# Side-chain substitutions in an antibody Fv directed at profilin-2

The target was isoform 2 of profilin-2, an actin-binding protein of jawed vertebrates. The site comprised its N-terminal and C-terminal helices and the adjoining loops.

Target sequence: MAGWQSYVDNLMCDGCCQEAAIVGYCDAKYVWAATAGGVFQSITPVEIDMIVGKDREGFFTNGLTLGAKKCSVIRDSLYVDGDCTMDIRTKSQGGEPTYNVAVGRAGRALVIVMGKEGVHAGTINKKTYELALYLKRSVTNLYLAS

Starting Fv: VH: QVQLQESGPGLVKPSETLSLTCTVSGFLIREDAYHWVRQAPGKGLEWLGVIFLETFKLYNTPFTSRLTISVDTSKNQFSLKLSSVTAADTAVYYCAREDETHFTHWGQGTLVTVSS VL: EIVLTQSPDFQSVTPKEKVTITCRASQSVRIGLHWYQQKPDQSPKLLIKHASELVSGIPSRFSGSGSGTDFTLTINSLEAEDAATYYCQQDWSAIPTFGQGTKLEIK

Computed backbone of the complex, before any changes:
């Protein structure tokens, strides 16, 4: 999906984000575009199902993974009209920092953004939310990409 | 009724920064996507970039190092700054509003000449 | 980058004739292609959206067709006021692009 990579690249331009991805969760359930060299490029259909699945409680206890990276779910409003976001935080493995992640639901796609060390969850959520809203307005792009 | 109007200096010296403002009336700028498009004399249209809300910005690839688009919601305006200009940046500059179909509302355009 | 190539670059036409302008995309844009008219010293005006949807207030002599990579704008009975430059534009990719333009002049 050549056209989707520009959104990923743009999210990276302000220096707040370490990686981003656009991911299908309907019939095109795979990564459409992602930052090269990060974990989001390896997100699997099973991991996507955990994000979008009907069980909105289990991941608070059991966590989830993104490209095999273990994460905690902090807040879930993915199916709440007017929000359509989740807040996620990576788990430290081997003493590394934790990073804030947001997921935004945009029609047939998810926007997923990971912040750099020390970037506040609210900043990442806002960036994710605003791109998701922009993509929803571009019905042609979202509809045709699937 | 005028809904979008560009303003700013018509003459900019080489190597300086081109600065334009688009004033929007009849729409709240924070509710829609707003674009800059330019047209060199006798040439076609070139898309420069978009701003949506406060944080989403996307710039055309050749301009990513020189272009800044910003918004002032209290004045219902958005602005363009293009640094390190040359004669190749001489053009009519348009602001445009996107709804669900691209570029349904355009300003009248303002000519900016880059000359010593 | 998706390149749009229009044909012809220029055409001198007689009123009442049928005029056809083409736009070819370097890769599929499905129906994410739009047509604009620009008269001298004016801003562009949207004519056709999504390849074939006539915009409200645009005369029915204008029509659009195509999908994927090959698109056509047709003016079925040219009027003198239709002398202008016509542009195609795609929004399939995040970075929109325009064709180089087709200038129509009246003989």
């Amino acid at each position: 999906m050549a056209g989707w990579q520009s959104y990923v690249d743009n999210l990276m331009c302000d220096g707040c984000c370490q990686e981003a991805a656009i991911v299908g969760y309907c019939d095109a359930k795979y990564v459409w575009a992602a930052t090269a060299g990060g974990v989001f490029q390896s997100i699997t259909p099973v991991e996507i199902d955990m994000i979008v699945g009907k069980d909105r409680e289990g991941f608070f206890t059991n966590g989830l993974t993104l490209g095999a990276k273990k994460c905690s779910v902090i807040r879930d409003s993915l199916y709440v009209d007017g929000d359509c976001t989740m807040d996620i935080r990576t788990k430290s493995q081997g003493g590394e920092p934790t990073y804030n992640v947001a997921v935004g639901r945009a029609g047939r796609a998810l926007v997923i953004v990971m912040g750099k060390e020390g970037v506040h969850a609210g900043t990442i959520n806002k960036k994710t939310y605003e791109l998701a809203l922009y993509l929803k307005r571009s019905v042609t792009n979202l509809y045709l990409a699937s | 009724q005028v809904q979008l109007q560009e303003s700013g200096p018509g003459l900019v010296k080489p190597s300086e920064t081109l600065s334009l403002t688009c004033t929007v009336s009849g729409f709240l700028i924070r509710e829609d996507a707003y674009h800059w498009v330019r047209q060199a004399p006798g040439k076609g249209l070139e898309w420069l970039g978009v701003i949506f809300l406060e944080t989403f910005k996307l710039y055309n690839t050749p301009f990513t190092s020189r272009l800044t688009i910003s918004v002032d919601t209290s004045k219902n305006q958005f602005s363009l700054k293009l640094s390190s200009v040359t004669a190749a940046d001489t053009a009519v500059y348009y602001c445009a509003r996107e709804d669900e179909t691209h570029f349904t509302h355009w300003g009248q355009g303002t000519l900016v000449t880059v000359s010593s | 980058e998706i390149v749009l190539t229009q044909s012809p670059d220029f055409q001198s036409v007689t009123p009442k004739e049928k005029v056809t302008i083409t736009c070819r995309a370097s890769q599929s844009v499905r129906i994410g292609l739009h047509w604009y008219q620009q008269k001298p010293d004016q801003s562009p005006k949207l004519l056709i959206k999504h390849a074939s949807e006539l915009v409200s207030g645009i005369p029915s002599r204008f029509s659009g067709s195509g999908s994927g990579t090959d698109f056509t704008l047709t003016i079925n009975s040219l009027e003198a006021e239709d002398a202008a430059t016509y542009y195609c534009q795609q929004d399939w990719s995040a970075i929109p692009t325009f064709g180089q333009g087709t200038k129509l002049e009246i003989k």

All structures and changes in binding were computed, and none was confirmed by experiment. Residues were numbered sequentially along each chain.

Initially, heavy-chain A33, V50, F52 and F56 surrounded target Y134, and heavy-chain D32 formed a salt bridge with target R137. On the N-terminal helix, heavy-chain K57 and L58 met target N10, while light-chain A94 rested against target Y7.

## The surface around target Y134 and R137

When it came to heavy-chain F52L/light-chain A94F, predicted binding was worse than for the starting design. Heavy-chain F52 had covered target L133, Y134 and R137, and light-chain A94 had contacted target Y7. The variant could not be placed reliably, so lost aromatic packing and crowding by the new phenylalanine remained conjectures.

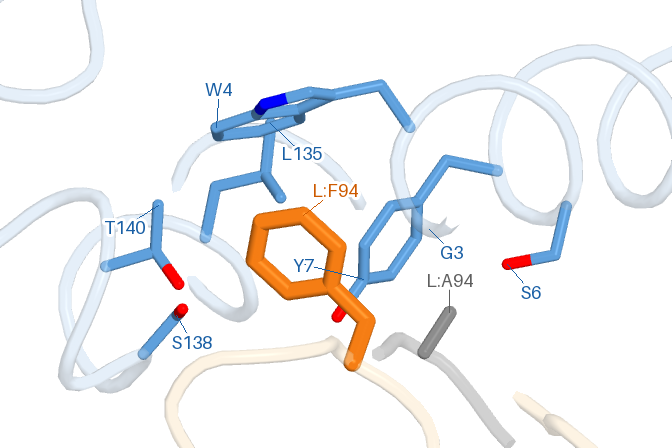
Light-chain A94F near target S6 and Y7, with the old side chain gray, the new one orange and target residues blue. Only one of the repeated predictions is pictured each time, with dashes for its possible hydrogen bonds; the description keeps to bonds found in a majority of the models.

Introducing heavy-chain D99P/light-chain P96W raised predicted affinity, and both substitutions were kept. The aspartate had only grazed target R137, whereas the proline's backbone hydrogen-bonded to it. The tryptophan brushed target Y134. Heavy-chain E98 gained a salt bridge with target R137, and light-chain A94 a backbone hydrogen bond to target S6. Proline may have favored a suitable loop shape, although its contribution was not isolated.

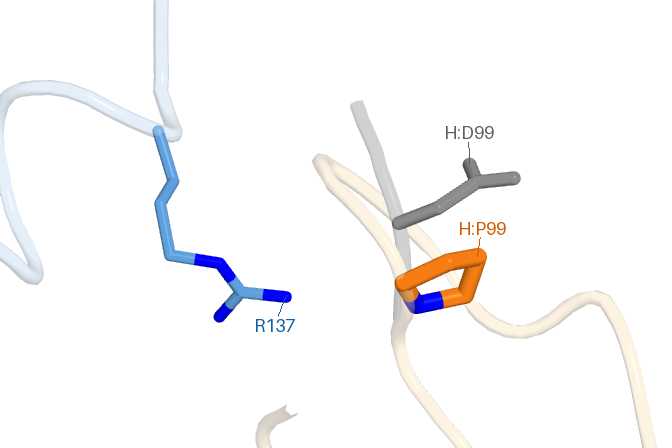
Heavy-chain D99P beside target R137.

The heavy-chain A33Y/F56I design was expected to bind far less avidly than the best design so far. The alanine had lain at the edge of target Y134 and R137, and the phenylalanine against target E130, L131 and Y134. No dependable model of the complex emerged, leaving the loss unexplained by contacts.

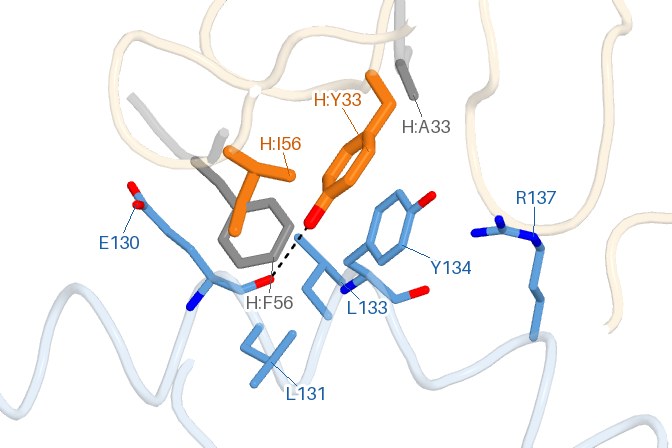
Heavy-chain A33Y/F56I with target E130, L131, Y134 and R137.

## Heavy-chain CDR2 and the target's two ends

Compared with the best design so far, heavy-chain L53V/light-chain W92R produced looser predicted binding. The shorter valine kept contact with target E130 but not L133. Arginine exchanged the tryptophan's packing against target G3 and W4 for contact with N141, including a hydrogen bond. A new salt bridge between heavy-chain E54 and target K126 apparently did not offset the lost packing.

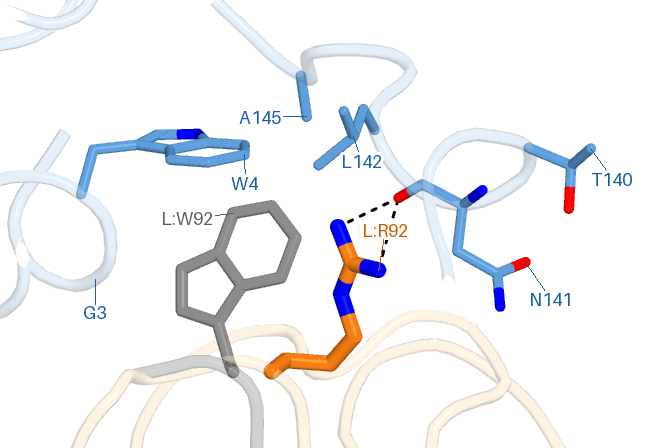
Light-chain W92R with target G3, W4 and N141.

With heavy-chain F56W/light-chain Q27Y, computed affinity was diminished. Tryptophan still covered target E130, L131 and Y134, and tyrosine added packing against target A2. However, backbone hydrogen bonds from heavy-chain position 56 to target E130 and from light-chain A94 to target S6 disappeared, suggesting that the larger rings shifted the fit.

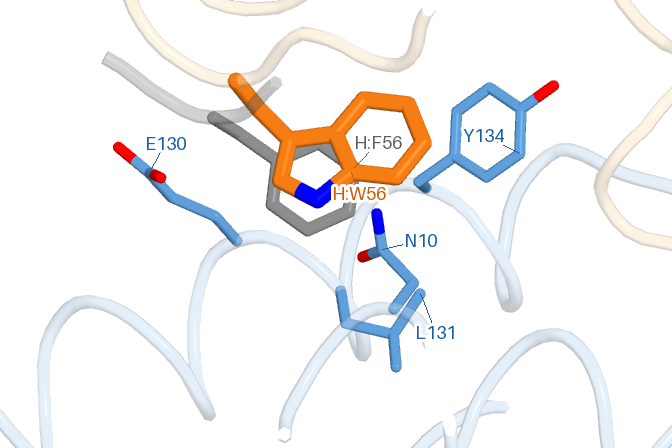
Heavy-chain F56W with target E130, L131 and Y134.

Under heavy-chain L58I/light-chain G32A, modelled binding was better, and the pair was carried forward. Isoleucine kept the leucine's contact with target N10 but lost that with Y134, while light-chain position 32 made no stable contact in either form. Heavy-chain T55 gained a hydrogen bond to target K126, so the benefit may have been indirect.

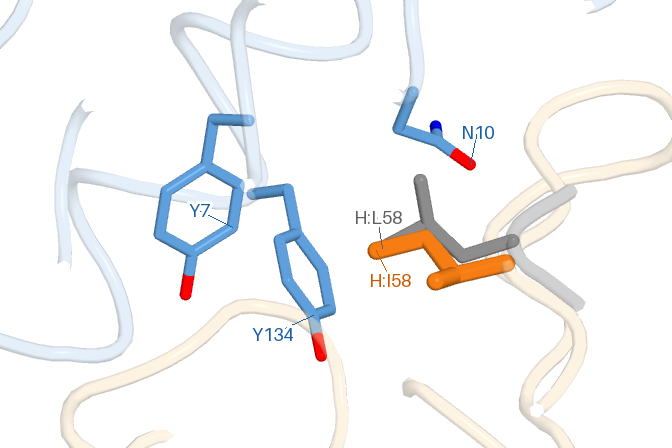
Heavy-chain L58I near target Y7, N10 and Y134.

For heavy-chain I58L/P99Y, predicted binding worsened. The restored leucine still met target N10, and tyrosine, like proline in the best design so far, only skimmed target R137. Although the heavy chain gained hydrogen bonds to target R137 and S138, light-chain W92 lost target G3 and W4, and light-chain S93 its hydrogen bond to target S6. The cost may thus have fallen across the interface.

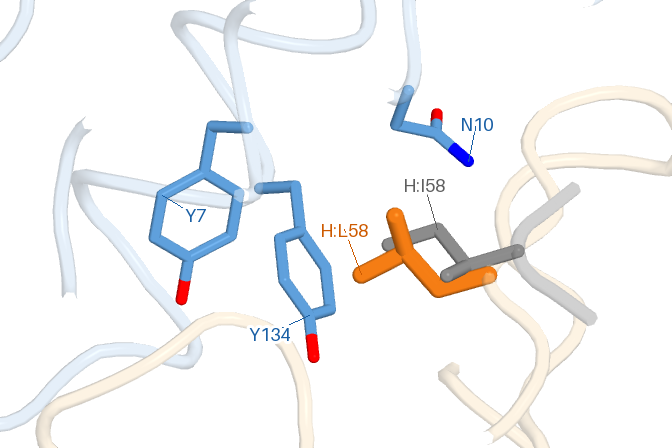
Heavy-chain I58L near target Y7, N10 and Y134.

Introducing heavy-chain I58R/light-chain W92E lowered predicted affinity. Arginine added a hydrogen bond to target N10, but glutamate made only marginal contact in place of the tryptophan's packing against target G3 and W4. Hydrogen bonds to target K126 and S6 also disappeared. A charged side chain again seemed a poor replacement for the broad indole ring.

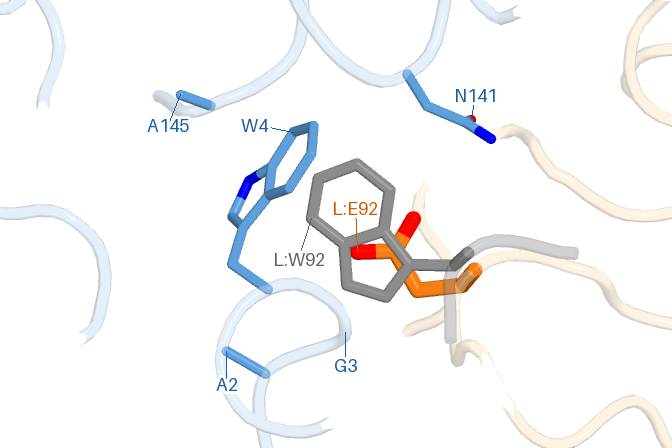
Light-chain W92E with target G3, W4 and N141.

The heavy-chain T55H/E100D design was expected to bind about as well as the best design so far, and was not adopted. Histidine replaced the threonine's hydrogen bonds to target K126 and E130 with packing against K126, perhaps an even trade. Both acids at heavy-chain position 100 scarcely reached target R137.

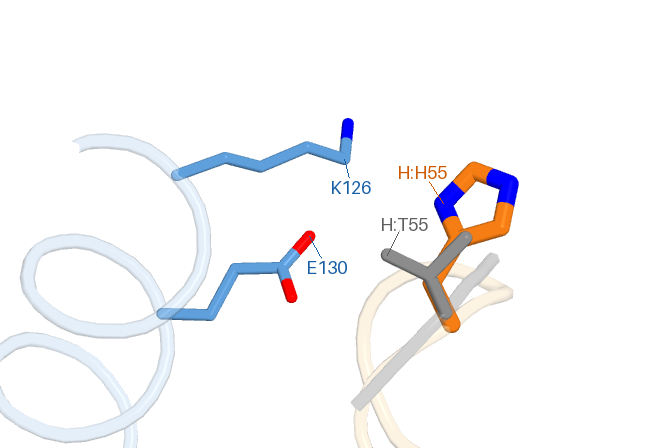
Heavy-chain T55H beside target K126 and E130.

## The region of target S138 and the neighboring helix faces

Relative to the best design so far, heavy-chain E98Q/light-chain D91H produced tighter predicted binding, and both were retained. Glutamine hydrogen-bonded to target S138, replacing the glutamate's backbone bond to R137. Histidine bonded to the backbone of target S138, whereas aspartate had merely brushed target Y7. Heavy-chain E31 also gained a backbone bond to target R137. Hydrogen-bond donors plausibly suited this helix end, where backbone carbonyls tend to be exposed, better than acids did.

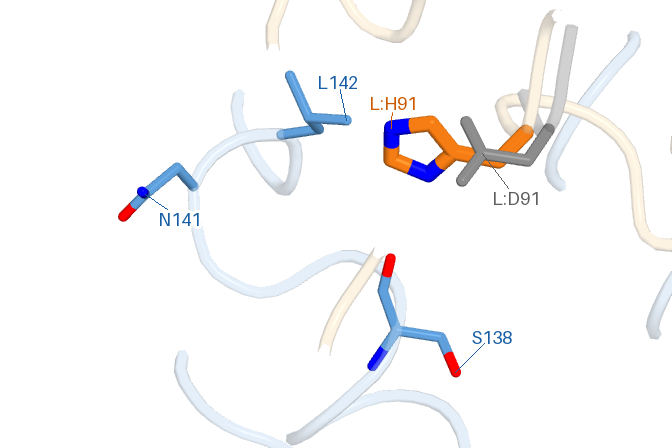
Light-chain D91H with target S138, N141 and L142.

With heavy-chain F56A/light-chain A94I, computed affinity was greatly diminished. Alanine retained contact with target E130 but could not reach L131 or Y134. Isoleucine extended to target N10, while heavy-chain K57 and I58 lost their contacts with it. Both an uncovered hydrophobic patch and competition for space may have contributed.

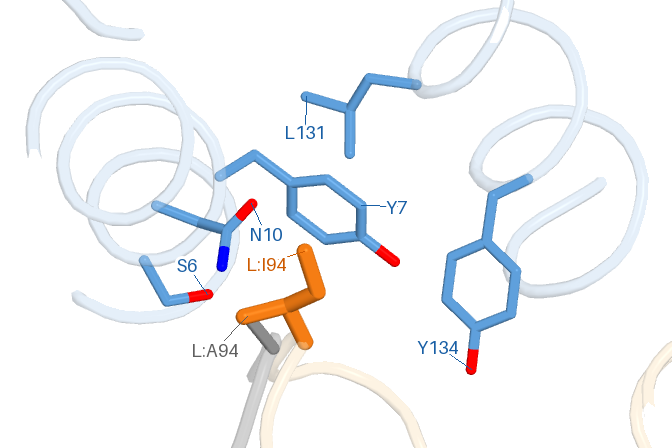
Light-chain A94I with target S6, Y7 and N10.

Under heavy-chain I58L/light-chain H91D, modelled binding was far worse. Leucine preserved packing against target N10, but aspartate lost the histidine's hydrogen bond to target S138, and heavy-chain Q98 lost its own. This supported a role for bonding to target S138, although the leucine could have shared responsibility.

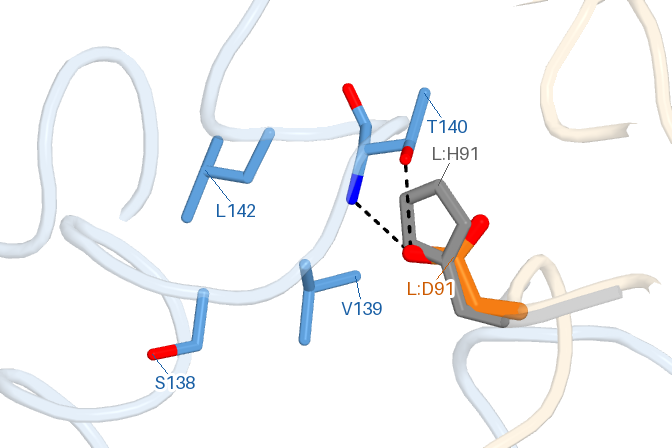
Light-chain H91D near target S138, V139 and T140.

In the case of heavy-chain E100M/light-chain W92Y, predicted binding became worse. Methionine, like glutamate, stayed at the fringe of target R137 and S138. Tyrosine kept contact with target G3 but exchanged W4 for Y143, suggesting that a smaller aromatic ring did not reproduce the tryptophan's fit.

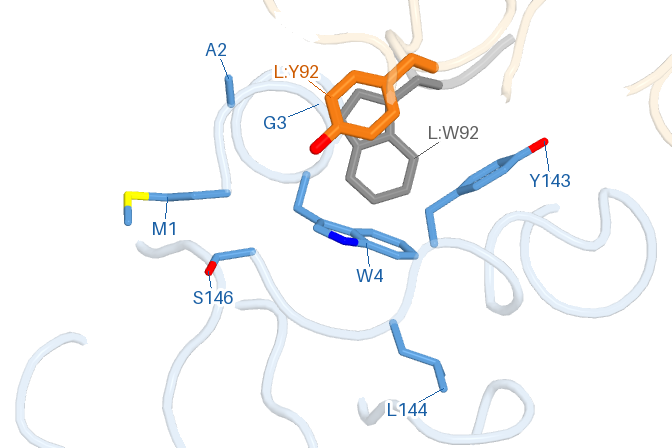
Light-chain W92Y with target G3, W4 and Y143.

Introducing heavy-chain T101Y/light-chain S93M reduced predicted affinity. Tyrosine extended the threonine's packing from target S138 to V139 and T140. Methionine lay against target A2 and S6 but forfeited the serine's hydrogen bond to S6, and heavy-chain K57 lost its backbone bond to target N10. The added packing apparently did not repay these polar losses.

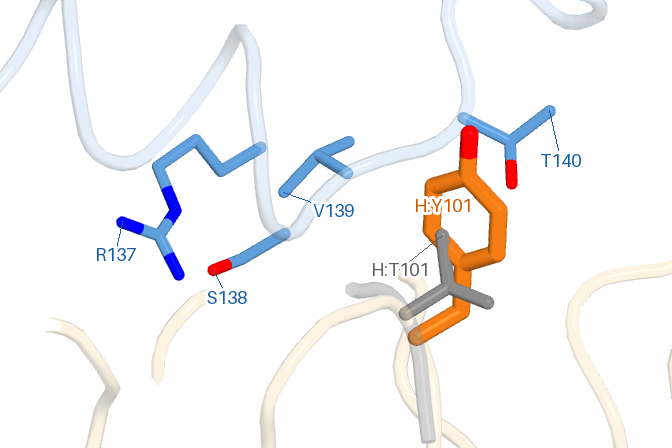
Heavy-chain T101Y with target S138, V139 and T140.

The heavy-chain F56I/K57R design was expected to bind more avidly than the best design so far, and was adopted. Isoleucine preserved packing against target E130, L131 and Y134, and arginine kept the backbone bond to target N10. Heavy-chain V50 gained contact with target Y134, and heavy-chain E54 formed a salt bridge with target K126 and a backbone bond to target E130, suggesting a better-seated loop. The earlier loss with heavy-chain A33Y/F56I therefore probably reflected the tyrosine, although the backgrounds differed.

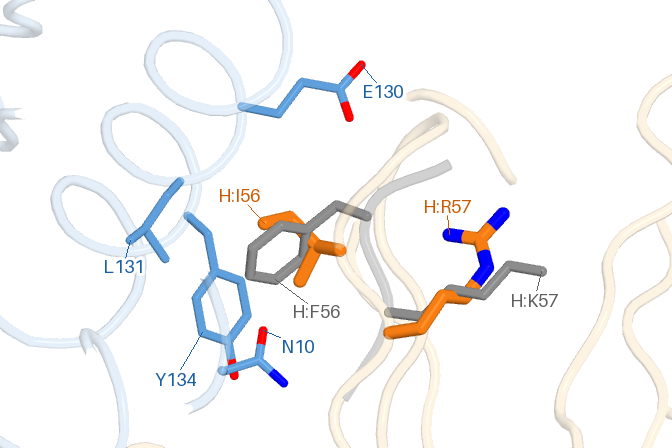
Heavy-chain F56I/K57R with target N10, E130, L131 and Y134.

## The interface as a whole

The best design overall carried heavy-chain F56I/K57R/L58I/E98Q/D99P and light-chain G32A/D91H/P96W. It was predicted to bind far better than the starting Fv, through a confidently modelled interface.

Final Fv: VH: QVQLQESGPGLVKPSETLSLTCTVSGFLIREDAYHWVRQAPGKGLEWLGVIFLETIRIYNTPFTSRLTISVDTSKNQFSLKLSSVTAADTAVYYCARQPETHFTHWGQGTLVTVSS VL: EIVLTQSPDFQSVTPKEKVTITCRASQSVRIALHWYQQKPDQSPKLLIKHASELVSGIPSRFSGSGSGTDFTLTINSLEAEDAATYYCQQHWSAIWTFGQGTKLEIK

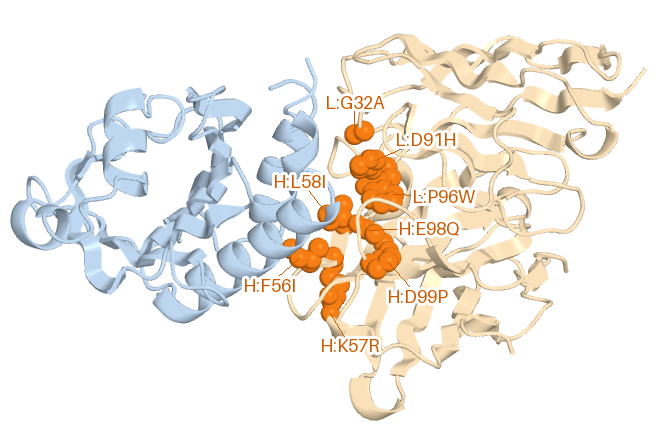
The final complex, with the target pale blue, the binder pale orange and side chains that differed from the start as orange spheres.

Because substitutions came in pairs, preferences at single positions remained inferences. Along the target's C-terminal helix, the predictions favored hydrophobic cover of Y134 by heavy-chain A33, V50, F52 and I56, bordered by the acids heavy-chain D32 and E54 opposite target R137 and K126. At target S138, they favored the hydrogen-bond donors heavy-chain Q98 and light-chain H91, with proline at heavy-chain position 99. Along the target's N-terminal segment, they favored heavy-chain I58, the large ring of light-chain W92, and the small light-chain S93 and A94.

The predictions argued against replacing light-chain W92, returning an acid to light-chain position 91, placing alanine or tryptophan at heavy-chain position 56, and enlarging heavy-chain A33 or light-chain A94. Extra bulk often added local contact while hydrogen bonds elsewhere were lost.